# Editing a nanobody against Vibrio GspS-beta

The target was GspS-beta, the pilot lipoprotein of the Vibrio type II secretion system.

Target sequence: MTSVFRFVGRTLLVAAAIISVGCSSQMDQQRELELLADRRAEILSSGLPVNYGSLSIVRAQAKQNRVILEMLYAGDSTLSAQALYQQAEKYYCSNSEILTTLKQGLVYEIRIRNSRGQITVNELISDSTCNPSAAGS

Starting nanobody, numbered sequentially rather than by an antibody scheme: QVQLVESGGGLVQPGGSLRLSCVDSRSISDVDYVNWYRQAPGKERELVAALIPIGFTIYADSVKGRFTISRDNAKNTVYLQMRDLKPEDTAVYYCNLRPGRTGRETPWGQGTQVTVSS

Predicted starting complex, target first:
């Protein structure tokens, strides 16, 4: 029962190897990027949830090349959820270590919900976010 | 054994400035959560400032506009710049570094004394 399966198995392995060789450098880059995103989400999530008055960071997770941060913001009269996002964007775009990961293809998704659970901010930070003139070309 | 070292405290007159530093005696390359606490005599330890891993800065109402938290990743050092110091800022100041990789907080250090007195 094993001889026929072994011949078919060898043929499939050769075909799979050819497909892998033909796409290996792109799949290696995507796999490395997904591992980077997974590792970054693990690091961020290790201390969550955490509360800082009206702001809570609830969860960090990765999907493909995207690191997703979920936050709750009860708000106050002096600072909106959009203003919090703009502070985060400025920080990410001015941090050389973060910029290096964005240039590799990592993306951050910032989700901010109000106390009723409604999304008030859902924005992506990517290399094009921090360098829009380069992204246009 | 990992040990936090806070430094930069001292005696200062009201209106003065101090810059506190926090460094691990053994480098922590993956610190993501940075907090500064203070504890005045007879009081509970309270959060003063936090830098969270997406760049948000959080301050206690009593120090907003006067204190600035920052980090220098190249030096693996965290700072608390304190300006316009007041007698109520008198306390022992502690940093708390949370390494993201292990999920464990670094043990409390000895702290650094800040005394604001004329």
């Amino acid at each position: 029962m094993t001889s026929v399966f072994r011949f078919v198995g060898r043929t499939l392995l050769v075909a799979a190897a050819i497909i892998s060789v033909g796409c290996s450098s792109q799949m290696d880059q995507q796999r490395e990027l997904e591992l980077l995103a997974d590792r970054r989400a693990e690091i961020l999530s290790s201390g969550l949830p955490v509360n800082y008055g009206s702001l809570s960071i609830v969860r960090a997770q990765a999907k493909q090349n995207r690191v997703i941060l979920e936050m709750l913001y009860a708000g106050d009269s002096t600072l909106s959820a959009q203003a919090l996002y703009q502070q985060a964007e400025k920080y990410y775009c001015s941090n050389s270590e973060i910029l290096t990961t964005l240039k590799q293809g990592l993306v951050y998704e910032i989700r901010i919900r109000n106390s009723r659970g409604q999304i008030t901010v859902n924005e992506l930070i990517s290399d094009s976010t921090c360098n829009p003139s380069a992204a246009g070309s | 054994q990992v040990q936090l070292v806070e430094s930069g405290g001292g005696l200062v007159q009201p209106g003065g400035s101090l810059r506190l530093s926090c460094v691990d005696s053994r480098s922590i390359s993956d610190v993501d959560y940075v907090n500064w606490y203070r504890q005045a005599p007879g009081k509970e330890r309270e959060l003063v400032a936090a830098l969270i891993p997406i760049g948000f800065t959080i301050y206690a109402d009593s120090v907003k506009g006067r204190f600035t938290i920052s980090r220098d990743n190249a030096k693996n050092t965290v700072y608390l710049q304190m300006r316009d110091l007041k007698p109520e800022d008198t306390a022992v100041y502690y940093c708390n570094l949370r390494p993201g990789r292990t999920g464990r907080e670094t043990p409390w250090g000895q702290g650094t004394q800040v005394t604001v007195s004329s």

All the structures and binding effects here were computed, not measured, and they could be mistaken.

1. We begin in the binder's CDR2 with F56R. In the parent sequence, meaning the best design so far, F56 rested against target L55 and M71 on strands and L84 and A88 on a helix. The edit decreased the binder's predicted affinity for the target. No reliable bound structure emerged, and the likely reason was that arginine brought a charge into a nonpolar patch with nothing to balance it.

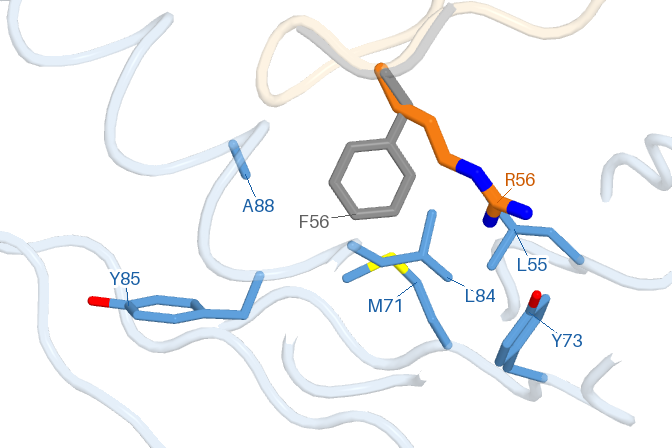
F56R laid onto the parent's pose near target L55, M71, L84 and A88, with the old side chain gray, the new one orange and target residues blue. Only one of the repeated predictions is pictured each time, with dashes for its possible hydrogen bonds; only those that persist from model to model count as bonds in the text.

2. F56N replaced the same ring, the one against target L55, M71, L84 and A88, with a small neutral amide. With this variant, binding was expected to decrease relative to the parent sequence. Its placement was also uncertain. Charge was therefore probably not the whole story, since asparagine would cover less of the patch and pay to shed its water.

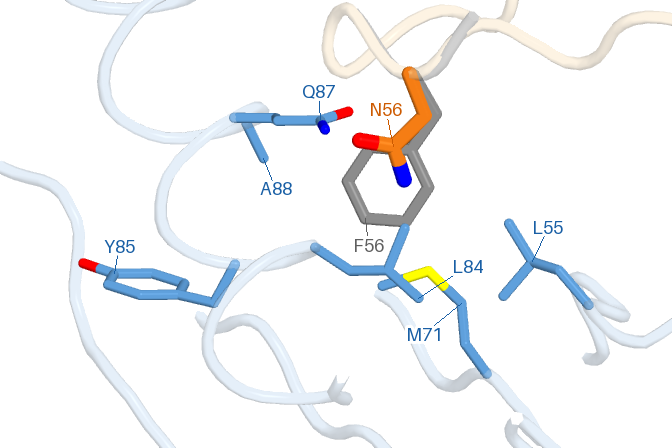
F56N laid onto the parent's pose near target L55, M71, L84 and A88.

3. Two positions back in CDR2 came I54D. The isoleucine had been nestled against target L69, M71 and Y92. In the model, I54D appeared to leave the binder worse at binding the target. There was no dependable pose to inspect, but a short carboxylate plausibly gave up the nonpolar contact without reaching a polar partner.

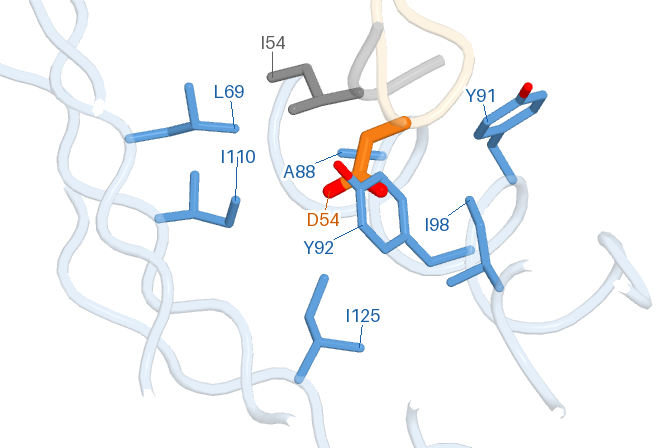
I54D laid onto the parent's pose near target L69, Y91, Y92 and I98.

4. The next variant combined N35F in CDR1 with F56W. Binder N35 had only grazed target Y52, while F56 occupied the patch around target M71 and L84. This variant was predicted to be a weaker binder than the parent sequence. The model could not place it with confidence. Either enlargement might have crowded the interface, and we cannot assign the loss to one of them.

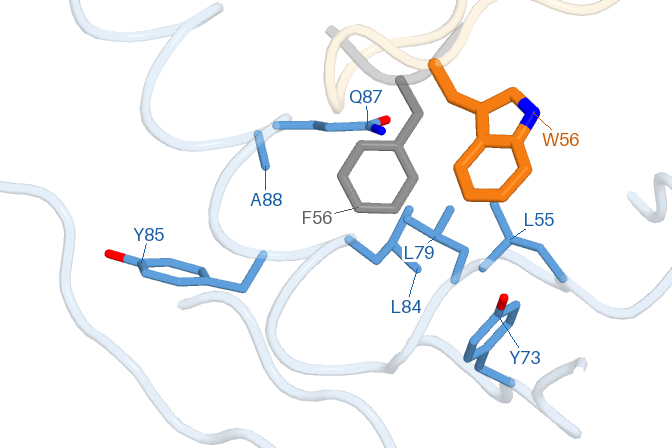
F56W near target L55, Y73, L84 and A88.

5. G55E added an acidic side chain to CDR2, where the glycine had lightly brushed the target's helical Y91 and Y92. Computationally, the edit seemed to hurt binding. No trustworthy arrangement was found. Glycine permits backbone angles that other residues resist, so the loop may have needed that freedom, or simply lacked room for a side chain.

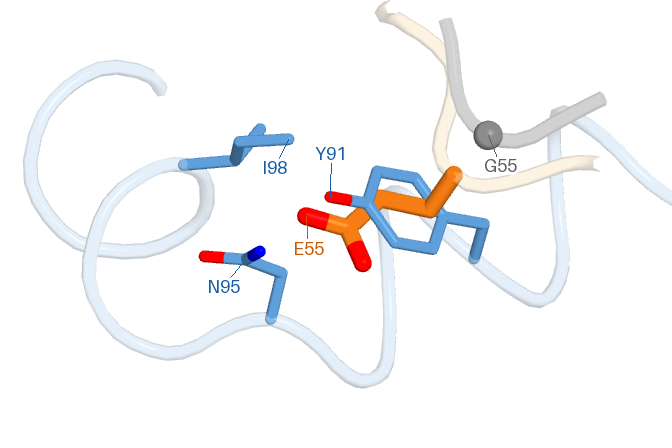
G55E laid onto the parent's pose near target Y91, N95 and I98.

6. In CDR1 we come to Y33Q. The tyrosine had hydrogen-bonded to the backbone of target L44 and leaned on target L48. This edit lowered the binder's modelled affinity. The complex was too uncertain to yield new contacts. Glutamine can still form hydrogen bonds, which suggested that the broad aromatic ring was what the binder missed.

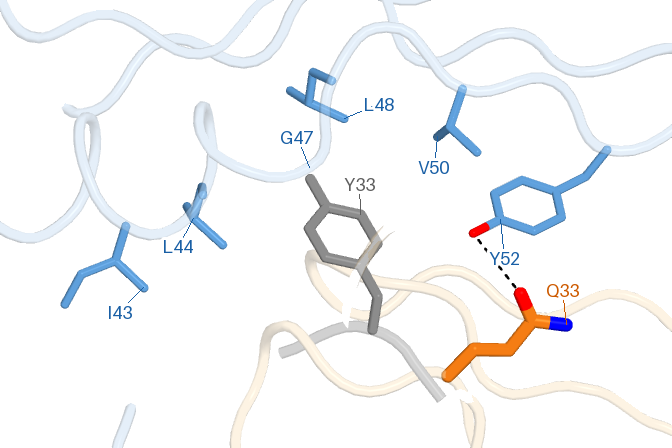
Y33Q near target L44, G47, L48, V50 and Y52.

7. G55Y and I58R came together in CDR2. Binder G55 had just skimmed target Y91 and Y92, and I58 had lain against target Y52 and L55. With both edits in place, binding was expected to fall below that of the parent sequence. No settled pose resulted. A ring in place of glycine and a charge on a nonpolar contact were both plausible causes, and this variant could not separate them.

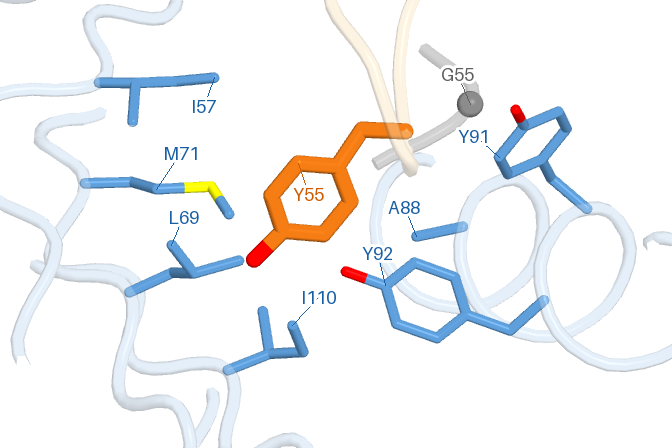
G55Y near target I57, L69, M71, Y91 and Y92.

8. P53K altered the CDR2 proline, which had pressed on target L44 and made a backbone hydrogen bond to target Y92. In the model, the edit appeared to leave the binder worse at binding. Its position on the target was unresolved. Lysine's charge probably suited neither the leucine surface nor the nearby positive charge of target R40.

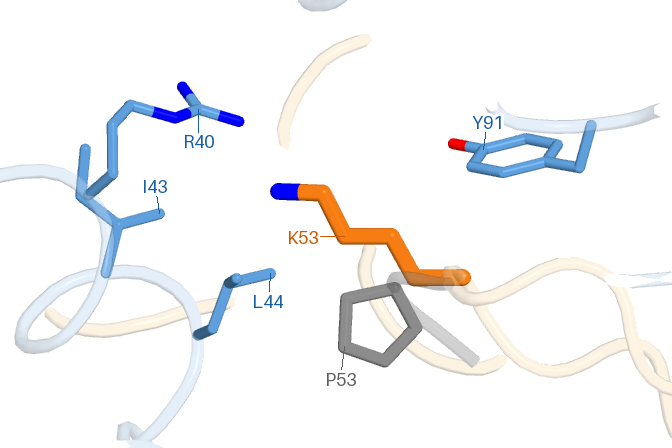
P53K near target R40, I43, L44 and Y91.

9. P53F put an aromatic ring at that same site, where proline had touched target L44 and bonded to Y92. This variant was predicted to bind about as well as the parent sequence, which stayed in place. F53 kept both interactions and reached target I57 and L69. Binder D32 gained contact with target L44, but binder I54 lost target L69. So proline was apparently replaceable, and the ring may have partly taken over its neighbour's contact instead of adding to it.

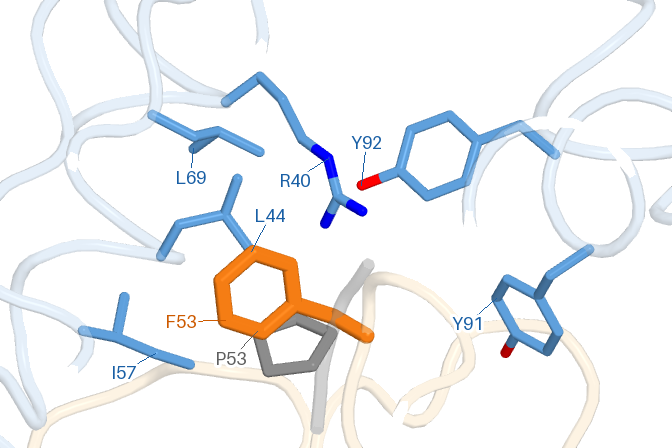
P53F near target L44, I57, L69 and Y92.

10. N35G removed the CDR1 side chain that had made only glancing contact with target Y52. In the calculation, this seemed to hurt binding. The model offered no firm pose, and so faint a contact did not explain the loss. Perhaps the asparagine supported the binder's own structure, which a flexible glycine would do less well.

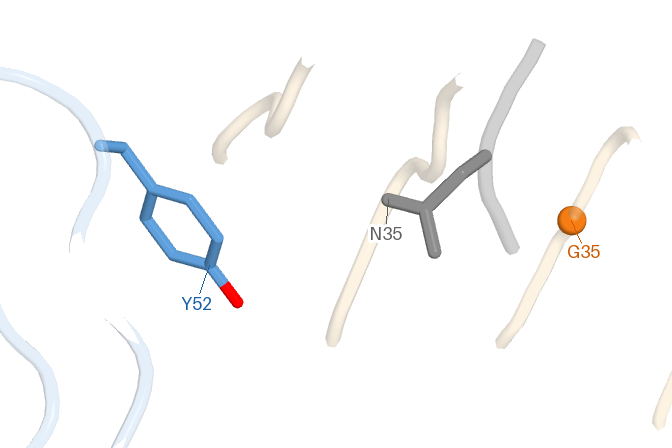
N35G near target Y52.

11. P53E tried an acid in place of the proline that lay on target L44 and bonded to Y92. The edit reduced the binder's predicted affinity for the target. No convincing complex formed in the model. With both lysine and glutamate disfavored and phenylalanine tolerated, the site appeared to prefer nonpolar side chains over either charge.

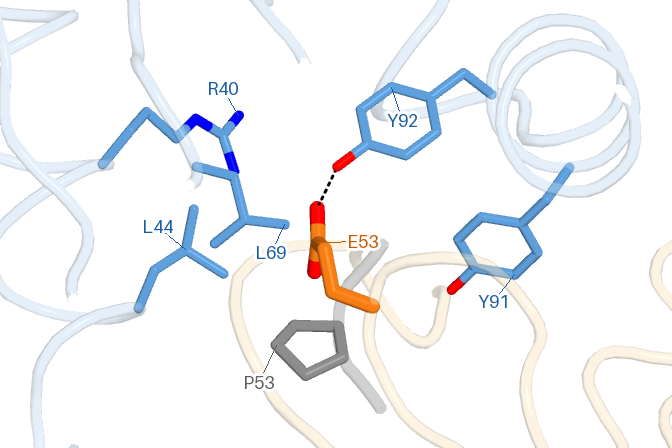
P53E near target R40, L44, L69 and Y92.

12. G55W placed the largest side chain where glycine had scarcely met target Y91 and Y92. For this variant, binding was expected to decrease relative to the parent sequence. It too lacked a reliable placement. Since an acid and an aromatic had each fared badly here on their own, tight space or backbone shape seemed a likelier constraint than any particular chemistry.

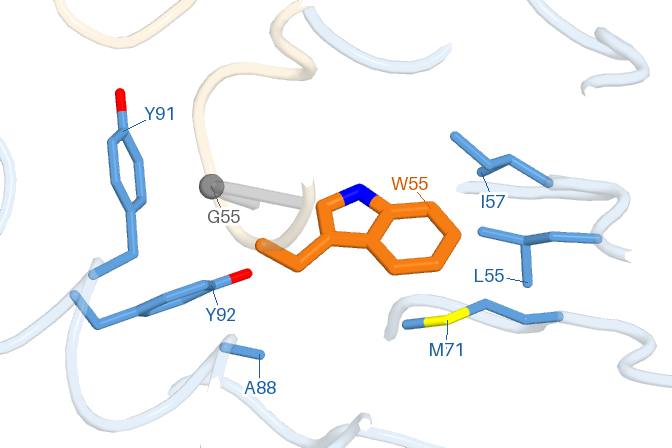
G55W near target I57, M71, A88, Y91 and Y92.

13. The next variant paired P53L with E105D in CDR3. The proline had contacted target L44 and Y92, whereas binder E105 had no lasting contact with the target. In the model, the pair appeared to leave the binder far better at binding, and this became the parent sequence. L53 kept the backbone bond to target Y92 and settled against target I57, L69 and M71, while D105 remained out of contact. Binder S29, D32 and I54 gained contact with target E97, L44 and I98, respectively. Meanwhile, binder I54 left target L69 and M71, and binder G100 lost its backbone bond to target S46. A branched nonpolar side chain fitting against the strands was the natural explanation, although neither edit was tested alone.

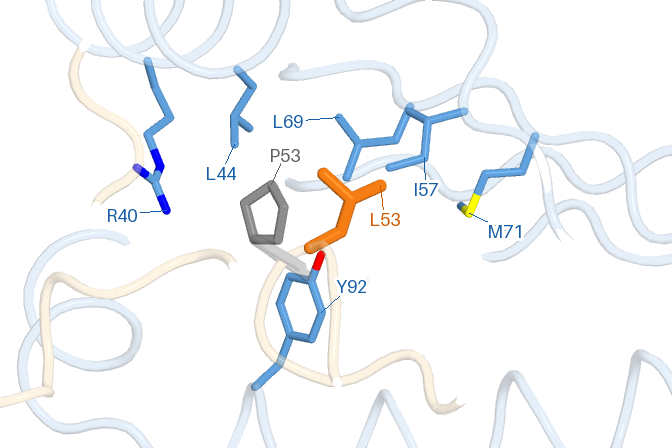
P53L near target L44, I57, L69, M71 and Y92.

14. On this new parent came S29Q in CDR1 and G55M. Binder S29 had made a backbone hydrogen bond to target N95 and touched E97, while G55 had grazed target Q87, A88, Y91 and Y92. This variant was predicted to be a far weaker binder than the parent sequence. Its pose was not dependable. The result fitted the earlier trouble with replacing G55, but the longer side chain at binder position 29 could also have contributed.

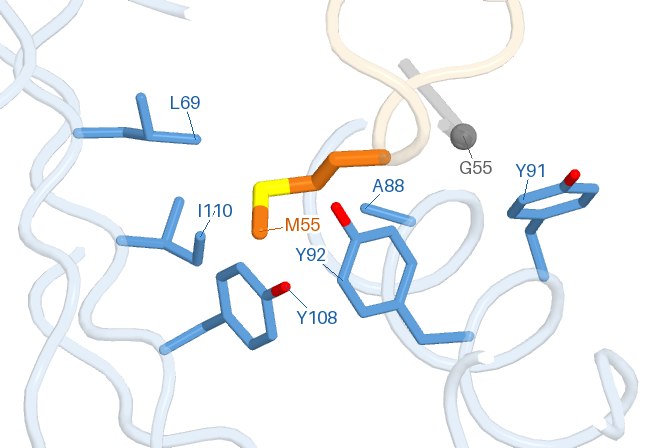
G55M near target L69, A88, Y91, Y92 and I110.

15. L53S and T57L were made together in CDR2. Binder L53 had been lodged against target I57, L69 and M71, with its backbone bonded to Y92, and binder T57 had hydrogen-bonded to target Q87. By prediction, the pair seemed to hurt binding greatly. No credible pose remained. Serine would cover little of the nonpolar surface, and leucine lacks threonine's hydroxyl, so either edit or both could have been responsible.

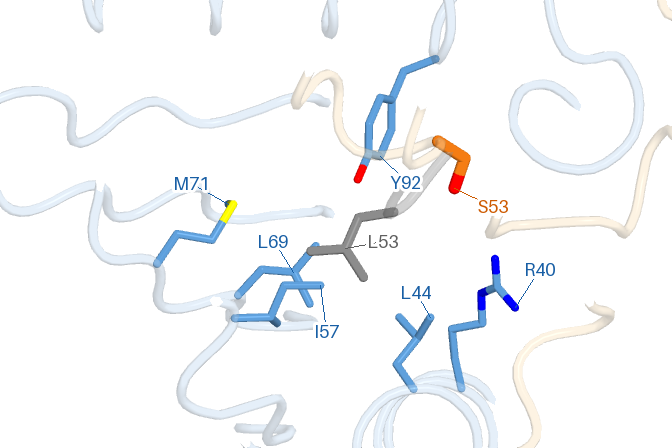
L53S laid onto the parent's pose near target I57, L69, M71 and Y92.

16. L53Y then changed only the leucine that sat on target I57, L69 and M71 and bonded to Y92. The edit sharply decreased the binder's computed affinity. The model could not settle on a complex. Phenylalanine had merely matched proline here, so a flat ring may have fitted less well than leucine, with tyrosine's hydroxyl adding a polar group that was hard to bury.

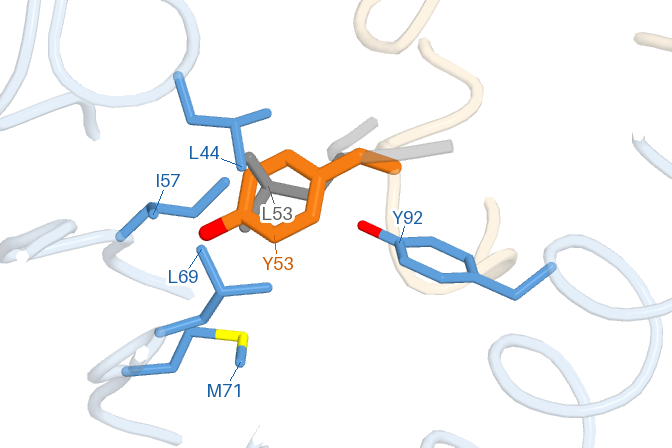
L53Y near target L44, I57, L69, M71 and Y92.

17. I54E returned to the binder's isoleucine, which by now lay against target Y92 and I98. With this variant, binding was expected to increase relative to the parent sequence, and the edit was carried forward. E54 kept both contacts, formed a salt bridge with target R40 and hydrogen-bonded to target N95. Binder Y33 gained contact with target V50, and binder N35 now touched and hydrogen-bonded to target Y52. In exchange, binder S29, L53 and F56 lost packing against target E97, M71 and Y92, respectively. Why did glutamate help when aspartate had not? Its extra carbon may have let it keep nonpolar contact while reaching polar partners. But the parent also differed, with position 54 already away from target L69 and M71, so length was not necessarily the reason.

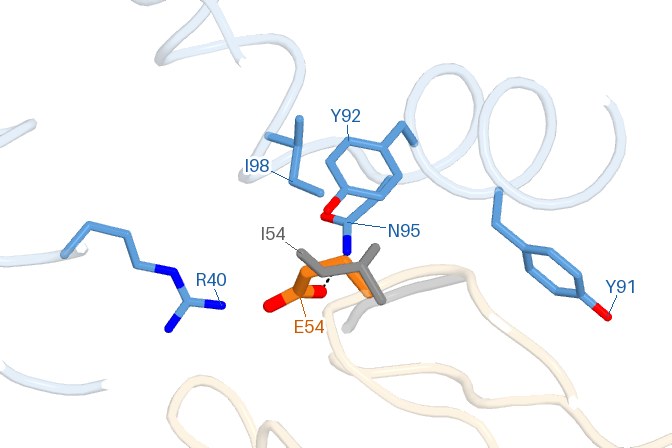
I54E near target R40, Y92, N95 and I98.

18. D32N and Y33F came together in CDR1. Binder D32 had formed a salt bridge with target R40 and touched L44, while Y33 now rested on target V50 and Y52. In the model, the pair appeared to leave the binder better at binding, and both edits were kept. N32 gave up the salt bridge but stayed on target L44 and hydrogen-bonded to the backbone of target I43, L44 and S46. F33 spread across target G47, L48, V50 and Y52. Binder D30 gained target I43 and binder L53 gained target L48 and L69, while binder T102 lost target G47. An amide can donate hydrogen bonds to backbone carbonyls at a helix end, which aspartate cannot, and a ring without a hydroxyl may have sat more comfortably on the nonpolar surface. The credit could not be divided between them.

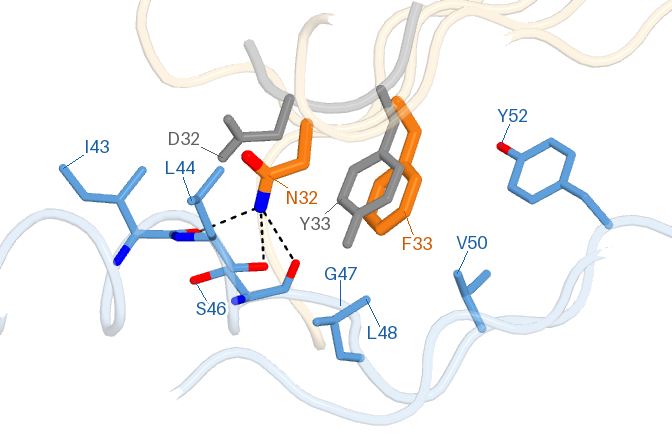
D32N and Y33F near target I43, L44, S46, G47, L48, V50 and Y52.

That variant was the best overall. It carried D32N, Y33F, P53L, I54E and E105D, had a confidently modelled interface, and was predicted to bind far better than the starting nanobody.

Final sequence: QVQLVESGGGLVQPGGSLRLSCVDSRSISDVNFVNWYRQAPGKERELVAALILEGFTIYADSVKGRFTISRDNAKNTVYLQMRDLKPEDTAVYYCNLRPGRTGRDTPWGQGTQVTVSS

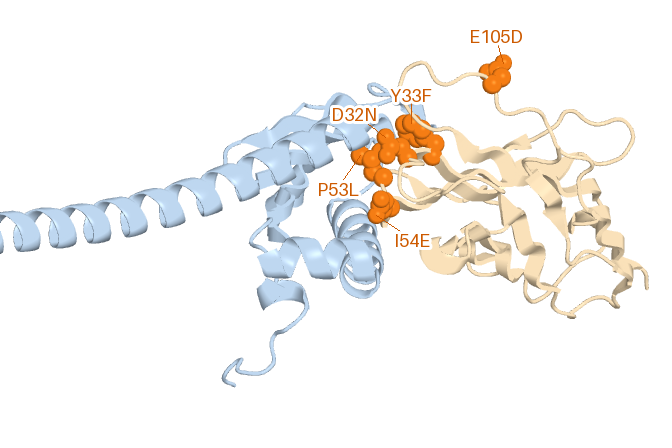
The whole final complex, with the target pale blue, the binder pale orange and side chains that differ from the start as orange spheres.

So what did this target want? The predictions favored a nonpolar core supplied mainly by CDR2. Binder L53 lay against target L44, L48, I57 and L69, and binder F56 against target L69, M71, L84, A88, Y92 and I110. Around the target's Y52 and L55, binder L47, A50, I52 and I58 extended that surface. In CDR1, an aromatic ring at position 33 was favored for the target's stretch from G47 to Y52.

Around this core, the predictions favored polar side chains with partners in reach. Binder N32 met the target backbone near L44, while binder N35, E54 and T57 bonded to target Y52, N95 and Q87, respectively, and binder S29 and N73 bonded to target E97. Salt bridges to target R40 were absent from the final model, so they appeared dispensable, and CDR3 made little contact.

The predictions argued against charged or small polar residues at binder positions 53 and 56, tyrosine at 53, glutamine at 33 and glycine at 35. They also favored leaving binder G55 alone, since every variant that gave it a side chain was expected to bind less well.